Scientist: The target is a DUF7768 domain-containing protein from Actinomycetes.

Target sequence: MDITEVKPVVYTAHSKLNFFCRDAICEYVLRLGAVPVNPFRLFDYFLNDRVDRDLVRRGNNNLVRMADEVWVFGPVSNGVLFEIGYAAGLGKTVRYHTVSPTSSEIAPTGAAEVTFEEELLAGAEDGERELRRVIARSLERRRVDESPVLAGQ

Starting minibinder: GKLSPAEARKILRDLYEDKDGLEEKHEYYEERLGEDNEHNQEMYNDLYDMIKFIKKVIKQVEKYL

Structure prediction before any mutation:
Amino acid sequence: MDITEVKPVVYTAHSKLNFFCRDAICEYVLRLGAVPVNPFRLFDYFLNDRVDRDLVRRGNNNLVRMADEVWVFGPVSNGVLFEIGYAAGLGKTVRYHTVSPTSSEIAPTGAAEVTFEEELLAGAEDGERELRRVIARSLERRRVDESPVLAGQ
Amino acid sequence: GKLSPAEARKILRDLYEDKDGLEEKHEYYEERLGEDNEHNQEMYNDLYDMIKFIKKVIKQVEKYL
Repeated sequence: MDITEVKPVVYTAHSKLNFFCRDAICEYVLRLGAVPVNPFRLFDYFLNDRVDRDLVRRGNNNLVRMADEVWVFGPVSNGVLFEIGYAAGLGKTVRYHTVSPTSSEIAPTGAAEVTFEEELLAGAEDGERELRRVIARSLERRRVDESPVLAGQ
Repeated sequence: GKLSPAEARKILRDLYEDKDGLEEKHEYYEERLGEDNEHNQEMYNDLYDMIKFIKKVIKQVEKYL
């Protein structure tokens, strides 16, 4: 294995409810040959309030901006929905997956299989339809994410 | 998926460590709810939900022991 080989960096977006899945998610990404940036491994849960929570949110959004792609795991929460919308606005590729505490059970999913956490559904005035539009918009952006190296071909 | 008892025990060890950590944080904020701090209430509520969910997952994994 060449430990100096450059690999894509992936922001691993998932709900706080699946906090316990953070290592399985990172393992899954590493085994696929990418580099995971997991907000719960970097900041735990809001760095245990050692700083203003908005500093942690800013940190996470900077990581979304710096990452090559955003990969979403499991049902979408309010926080993850924001990160999806932010990534889409930046033209980042967004990919969807199941979630499990066992990395071998994690698998890619299509946008139609994406589910939303109950709290998010309860707060959506136009129900699930509005949330589906955010997911659909995220898929419209993936073509702007082409590698500059390959663009001259 | 289907877990062997050995796999279940390994997963459960990690789950209980995470649950214990979340409970410690939750207790910290629970003791501070009367301080009328929007921050404390938000953290308390979030941790409550996380603990409730991980307990459900623990029960499911325990079925494979």

Colleague: All structures and binding changes here are computed, and none has been confirmed by measurement.

Scientist: Do the binder mutations p.Gly1Ser, p.Glu17Lys and p.Phe53Leu bring about stronger binding? Gly1 grazes target Glu105, Glu17 has no steady partner, and Phe53 rests on target Leu17 and Phe20.

Colleague: Yes, stronger binding is predicted, and this variant becomes the template. Ser1 hydrogen-bonds to target Glu105, Leu53 keeps both hydrophobic contacts, and Lys17 stays unpaired. The new bond may help, but no mutation is isolated.

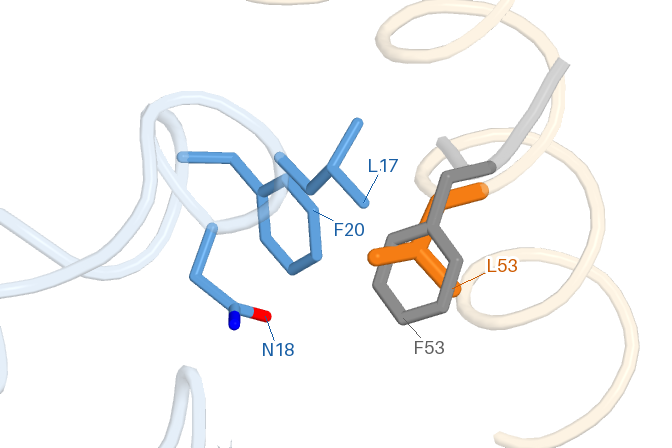
The p.Phe53Leu site, with the old side chain gray, the new one orange, and target Leu17, Asn18 and Phe20 blue. The close-ups each come from a single predicted structure, whose polar contacts are dashed; the text follows the consensus of the predictions, so the two can differ.

Scientist: Which way would p.Ser1Thr, p.Glu42Gln and p.Asp49Val move binding? Ser1 has that hydrogen bond, Glu42 forms a salt bridge with target Arg53, and binder Asp49 brushes target Leu17.

Colleague: Sharply downward, in the prediction. Thr1 only leans on target Glu105, Gln42 hardly reaches the arginine, and Val49 remains peripheral. Losing both polar interactions plausibly hurts.

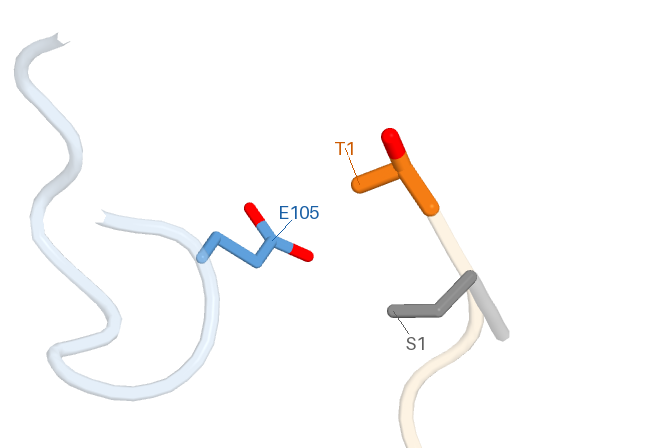
The p.Ser1Thr site with target Glu105.

Scientist: What does p.Asp46Leu do to affinity? Asp46, on the second helix, lies against target Lys16 and Tyr45, hydrogen-bonding to the tyrosine.

Colleague: It greatly reduces predicted affinity. Leu46 touches only the lysine. Leucine cannot accept a hydrogen bond, and a carboxylate probably suits that positive neighbor better.

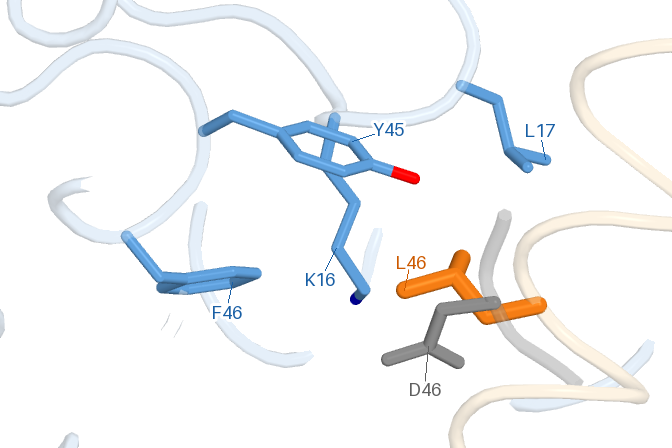
The p.Asp46Leu site with target Lys16, Leu17, Tyr45 and Phe46.

Scientist: Do p.Asp18Asn, p.Glu42Asn and p.Val57Thr make a weaker binder? Asp18 and Val57 both touch target Phe20, while Asp18 and Glu42 pair with target Arg22 and Arg53, respectively.

Colleague: Yes, much weaker, as modelled. Asn18 offers target Arg22 just a hydrogen bond, Asn42 scarcely meets its arginine, and Thr57 touches target Phe20 and Pro101. Neutral amides likely substitute poorly for two salt bridges.

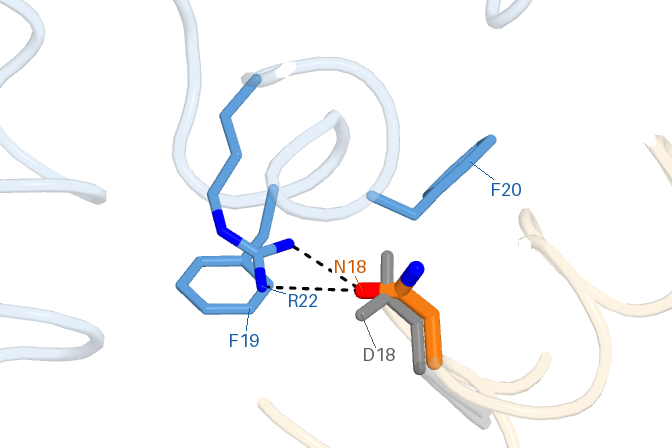
The p.Asp18Asn site with target Phe19, Phe20 and Arg22.

Scientist: What is the net effect of p.Asp18Tyr, p.Lys25Gln and p.Met50Leu? Asp18 pairs with target Arg22, Lys25 with target Asp44, and Met50 nestles among target Lys16, Leu17, Phe19 and Tyr45.

Colleague: A large predicted loss. No reliable bound arrangement emerges, so the new contacts are unknown. Removing two charges while branching a flexible, central side chain may be too much.

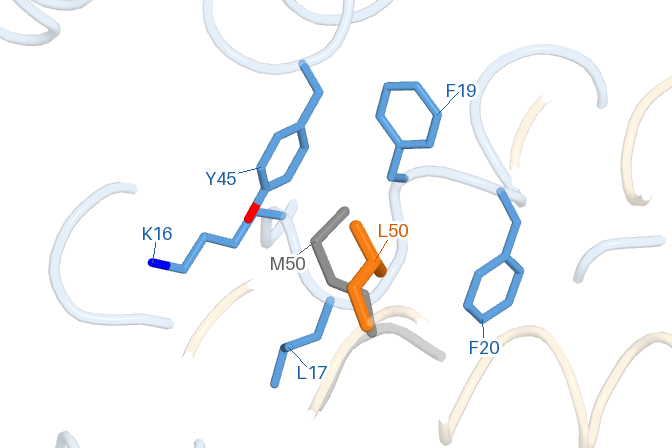
The p.Met50Leu site with target Lys16, Leu17, Phe19, Phe20 and Tyr45.

Scientist: Does p.Leu15Ala do anything to binding? Leu15, on the first helix, sits against target Phe20.

Colleague: Yes, it is expected to weaken it greatly. Ala15 makes no lasting contact, and binder Ile11 loses its hold on target Thr102. A methyl group seems too short to cover the ring.

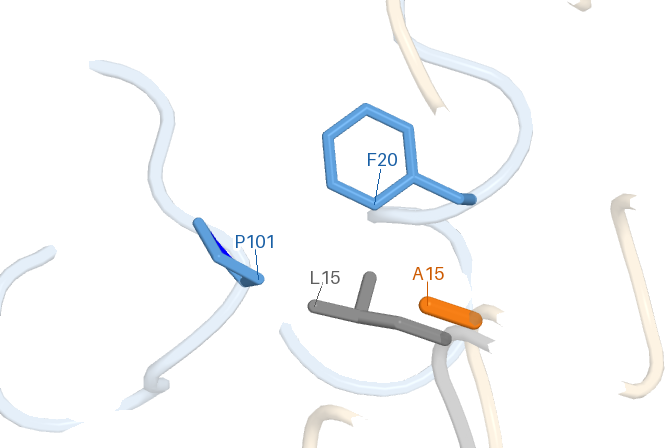
The p.Leu15Ala site with target Phe20 and Pro101.

Scientist: Does p.Ile54Trp give stronger binding than the template? Ile54 meets target Phe20 from the second helix.

Colleague: No, predicted binding weakens drastically, and the binder finds no convincing placement. Tryptophan's double ring probably overcrowds the space.

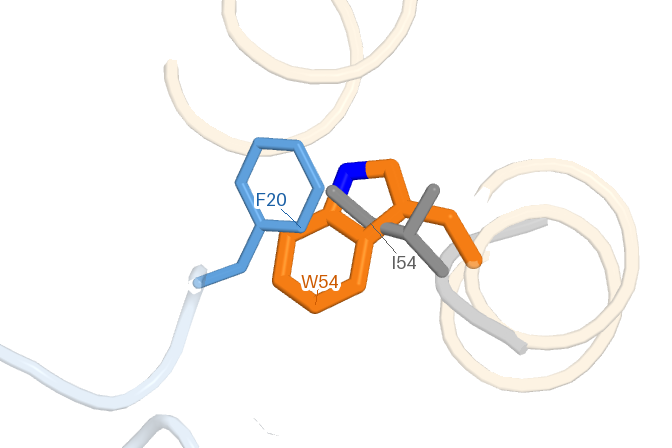
The p.Ile54Trp site with target Phe20.

Scientist: In what direction would p.Ile11Thr move binding? Ile11 rests on target Thr102.

Colleague: Upward, by prediction, making this the template. Thr11 hydrogen-bonds to target Thr102 and touches Pro101 beside it. Binder Leu15 also reaches that proline, and binder Leu3 meets target Glu105. A smaller side chain with a hydroxyl apparently lets this loop settle closer.

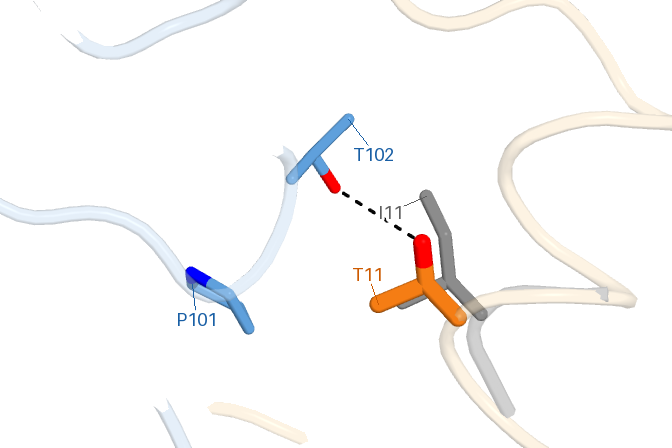
The p.Ile11Thr site with target Pro101 and Thr102.

Scientist: What do p.Gly34Glu, p.His39Gln and p.Leu53Phe do to affinity? Gly34 has no steady contact, His39 touches target Arg53 and hydrogen-bonds to target Asp49, and Leu53 covers target Leu17 and Phe20.

Colleague: They raise predicted affinity, and all three enter the template. Gln39 has a backbone hydrogen bond to target Arg53, and Phe53 keeps leucine's partners. Glu34 touches nothing, though it may steady its helix. Both swaps at binder position 53 accompany gains, so neither residue is shown to be superior.

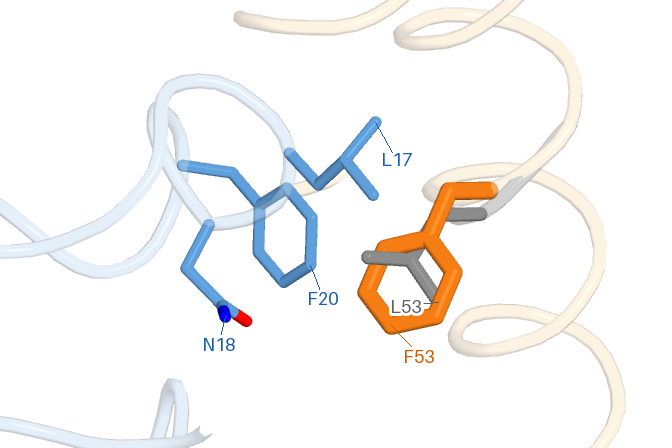
The p.Leu53Phe site with target Leu17, Asn18 and Phe20.

Scientist: Do p.Asn37Ile, p.Gln41Arg and p.Asn45Asp weaken the binder? None of these residues consistently touches the target.

Colleague: No, computed binding is about unchanged, and the template stays. The replacements also remain off the interface, which presumably explains the tolerance.

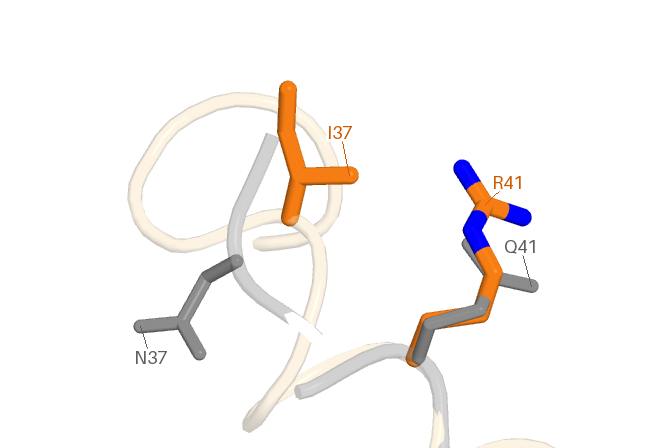
The p.Asn37Ile and p.Gln41Arg sites, with no target residue near enough to draw.

Scientist: What is the net effect of p.Met43Glu, p.Asp49Tyr and p.Phe53Asp? Met43 lies on target Tyr45, binder Asp49 skims target Leu17, and Phe53 covers that leucine and target Phe20.

Colleague: A net loss is predicted. Glu43 gains salt bridges to target Lys16 and Arg53, but Tyr49 has no partner, Asp53 hardly meets target Phe20, and binder Thr11 loses its contacts. Putting charge against a hydrophobic patch may outweigh the new bridges.

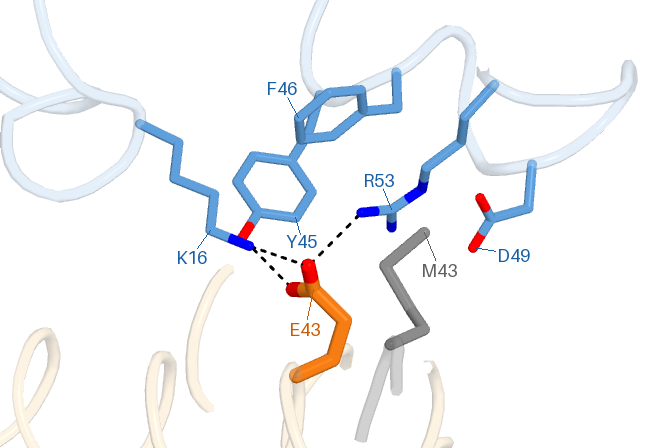
The p.Met43Glu site with target Lys16, Tyr45, Phe46, Asp49 and Arg53.

Scientist: Do p.Leu3Lys, p.Lys25Val and p.Ile54Met affect binding at all? Leu3 touches target Thr102 and Glu105, Lys25 pairs with target Asp44, and Ile54 contacts target Phe20.

Colleague: Yes, they weaken it in the model. Lys3 adds a salt bridge to target Glu105, and Met54 keeps its contact. Val25, however, trades a salt bridge for contact with target Tyr45, which binder Asp46 releases. Those central losses may outweigh a gain at the edge.

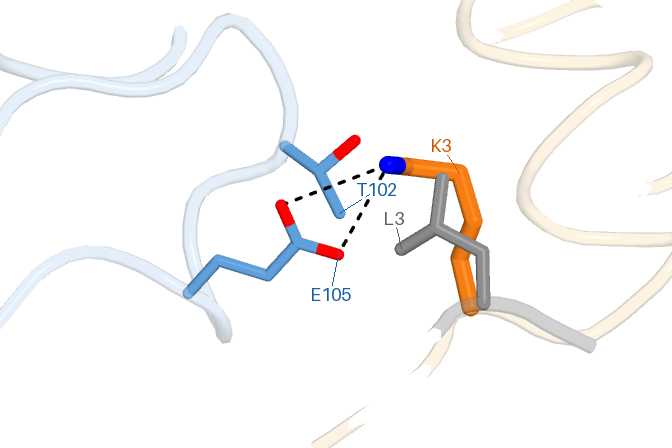
The p.Leu3Lys site with target Thr102 and Glu105.

Scientist: Do p.Glu7Tyr, p.Tyr29Asn and p.Val57Tyr strengthen binding? Glu7 grazes target Ser104, Tyr29 hydrogen-bonds to target Asp49, and Val57 borders target Phe20.

Colleague: No, predicted binding weakens. Tyr7 reaches target Thr102 and Tyr57 adds target Pro101, but binder Leu3 and Thr11 lose their respective packing there. The rings may simply displace existing contacts, while Asn29 seems too short to reach the aspartate.

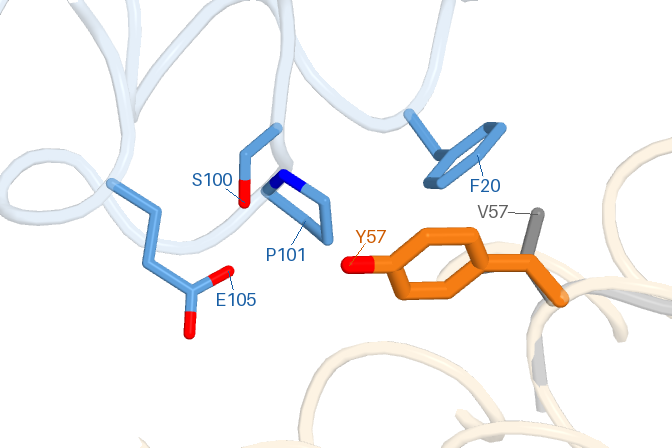
The p.Val57Tyr site with target Phe20, Ser100, Pro101 and Glu105.

Scientist: Where would p.Ser1Met, p.Met50Ser and p.Phe53Asp take binding? Ser1 now only brushes target Glu105, Met50 contacts target Lys16, Phe19 and Tyr45, and Phe53 covers target Leu17 and Phe20.

Colleague: Far downward, computationally. All three replacements make only glancing contacts, and binder Asp46 loses its hydrogen bond. Small polar residues at 50 and 53 likely leave the hydrophobic center uncovered.

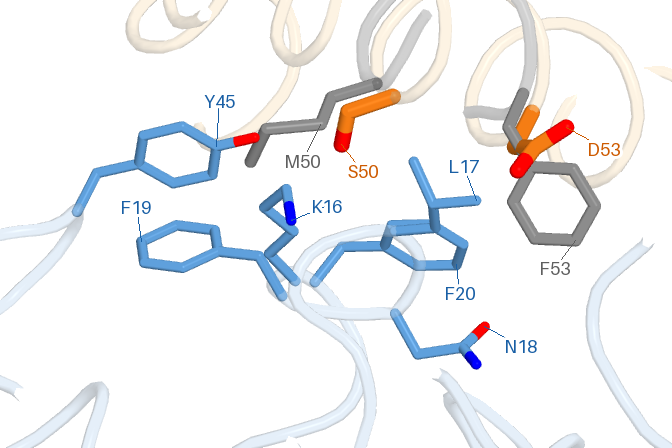
The p.Met50Ser and p.Phe53Asp sites with target Lys16, Leu17, Asn18, Phe19, Phe20 and Tyr45.

Scientist: What do p.Ser1His, p.Leu15Phe and p.Glu42Asn do to affinity? Ser1 skims target Glu105, Leu15 touches target Phe20 and Pro101, and Glu42 pairs with target Arg53.

Colleague: They cut predicted affinity steeply. His1 hydrogen-bonds to target Glu105 and Phe15 keeps both partners, but Asn42 forfeits the salt bridge and binder Leu3 detaches. Every variant neutralizing Glu42 fares much worse, which suggests its charge matters, though it never changes alone.

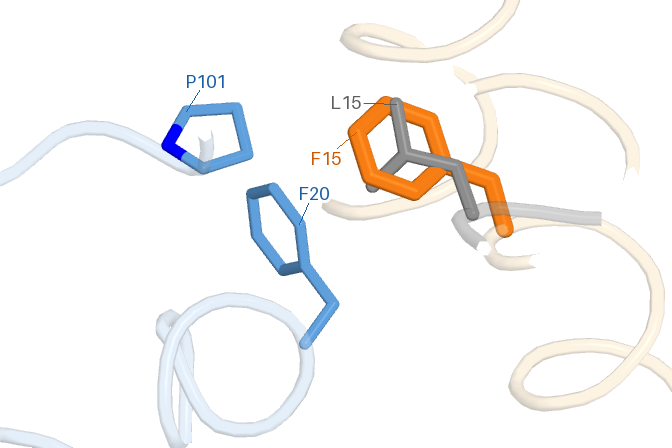
The p.Leu15Phe site with target Phe20 and Pro101.

Scientist: Do p.Lys2Arg, p.Glu7Asp and p.Asp18Pro make a weaker binder? Lys2 and Glu7 lightly touch target Glu105 and Ser104, respectively, and Asp18 engages target Phe20 and Arg22.

Colleague: Yes, far weaker by prediction. Arg2 and Asp7 have no steady partners, and Pro18 retains only the phenylalanine. Besides removing the salt bridge, proline probably distorts the first helix.

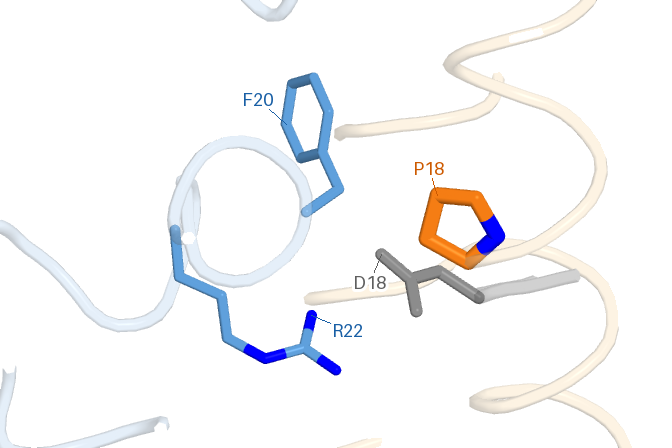
The p.Asp18Pro site with target Phe20 and Arg22.

Scientist: What is the net effect of p.Glu7Arg, p.Asp18Leu and p.Lys25Leu? Glu7 brushes target Ser104, while Asp18 and Lys25 pair with target Arg22 and Asp44.

Colleague: A heavy predicted loss, with no dependable picture of the complex. Leucines cannot form either salt bridge, which may leave the first helix poorly anchored.

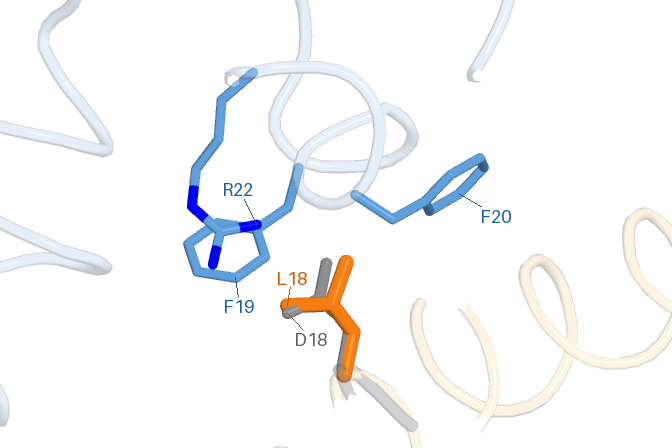
The p.Asp18Leu site with target Phe19, Phe20 and Arg22, the variant laid onto the template's pose.

Scientist: Does p.Asp18Ser alone do anything to binding? Asp18 lies against target Phe20 and pairs with target Arg22.

Colleague: Yes, it weakens modelled binding. Ser18 still touches the ring but loses the arginine. This single mutation points to the charge pairing, consistent with every other replacement here.

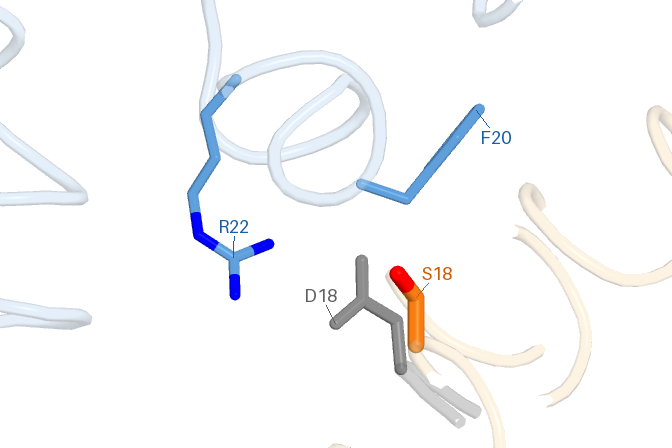
The p.Asp18Ser site with target Phe20 and Arg22.

Scientist: Which design comes out best?

Colleague: The current template, predicted to bind far better than the start, with a confidently modelled interface. It carries p.Gly1Ser, p.Ile11Thr, p.Glu17Lys, p.Gly34Glu and p.His39Gln, with Phe53 restored.

Final sequence: SKLSPAEARKTLRDLYKDKDGLEEKHEYYEERLEEDNEQNQEMYNDLYDMIKFIKKVIKQVEKYL

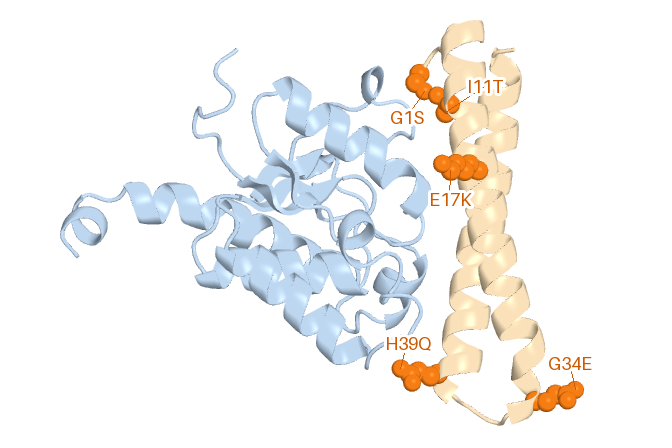
The final complex, with the target pale blue, the binder pale orange, and side chains differing from the start as orange spheres.

Scientist: What does this target want from a binder?

Colleague: The predictions favor well-fitted hydrophobic side chains: binder Leu15, Phe53, Ile54 and Val57 around target Phe20, Leu22 and Met50 on target Phe19, and Met43 on target Tyr45. Leucine also serves at 53.

Around that center, they favor complementary charges, with binder Asp18 facing target Arg22, Lys25 facing Asp44, and Glu42 facing Arg53. They also favor hydrogen bonds from binder Thr11 to target Thr102, Asp46 to Tyr45, and Tyr29 to Asp49. Single mutations support positions 11, 15, 18, 46 and 54, so the others are less certain.

The predictions argue against shrinking Leu15, putting a bulky ring at 54, placing small polar residues at 50 or 53, or giving up established polar pairs, even for new contacts elsewhere.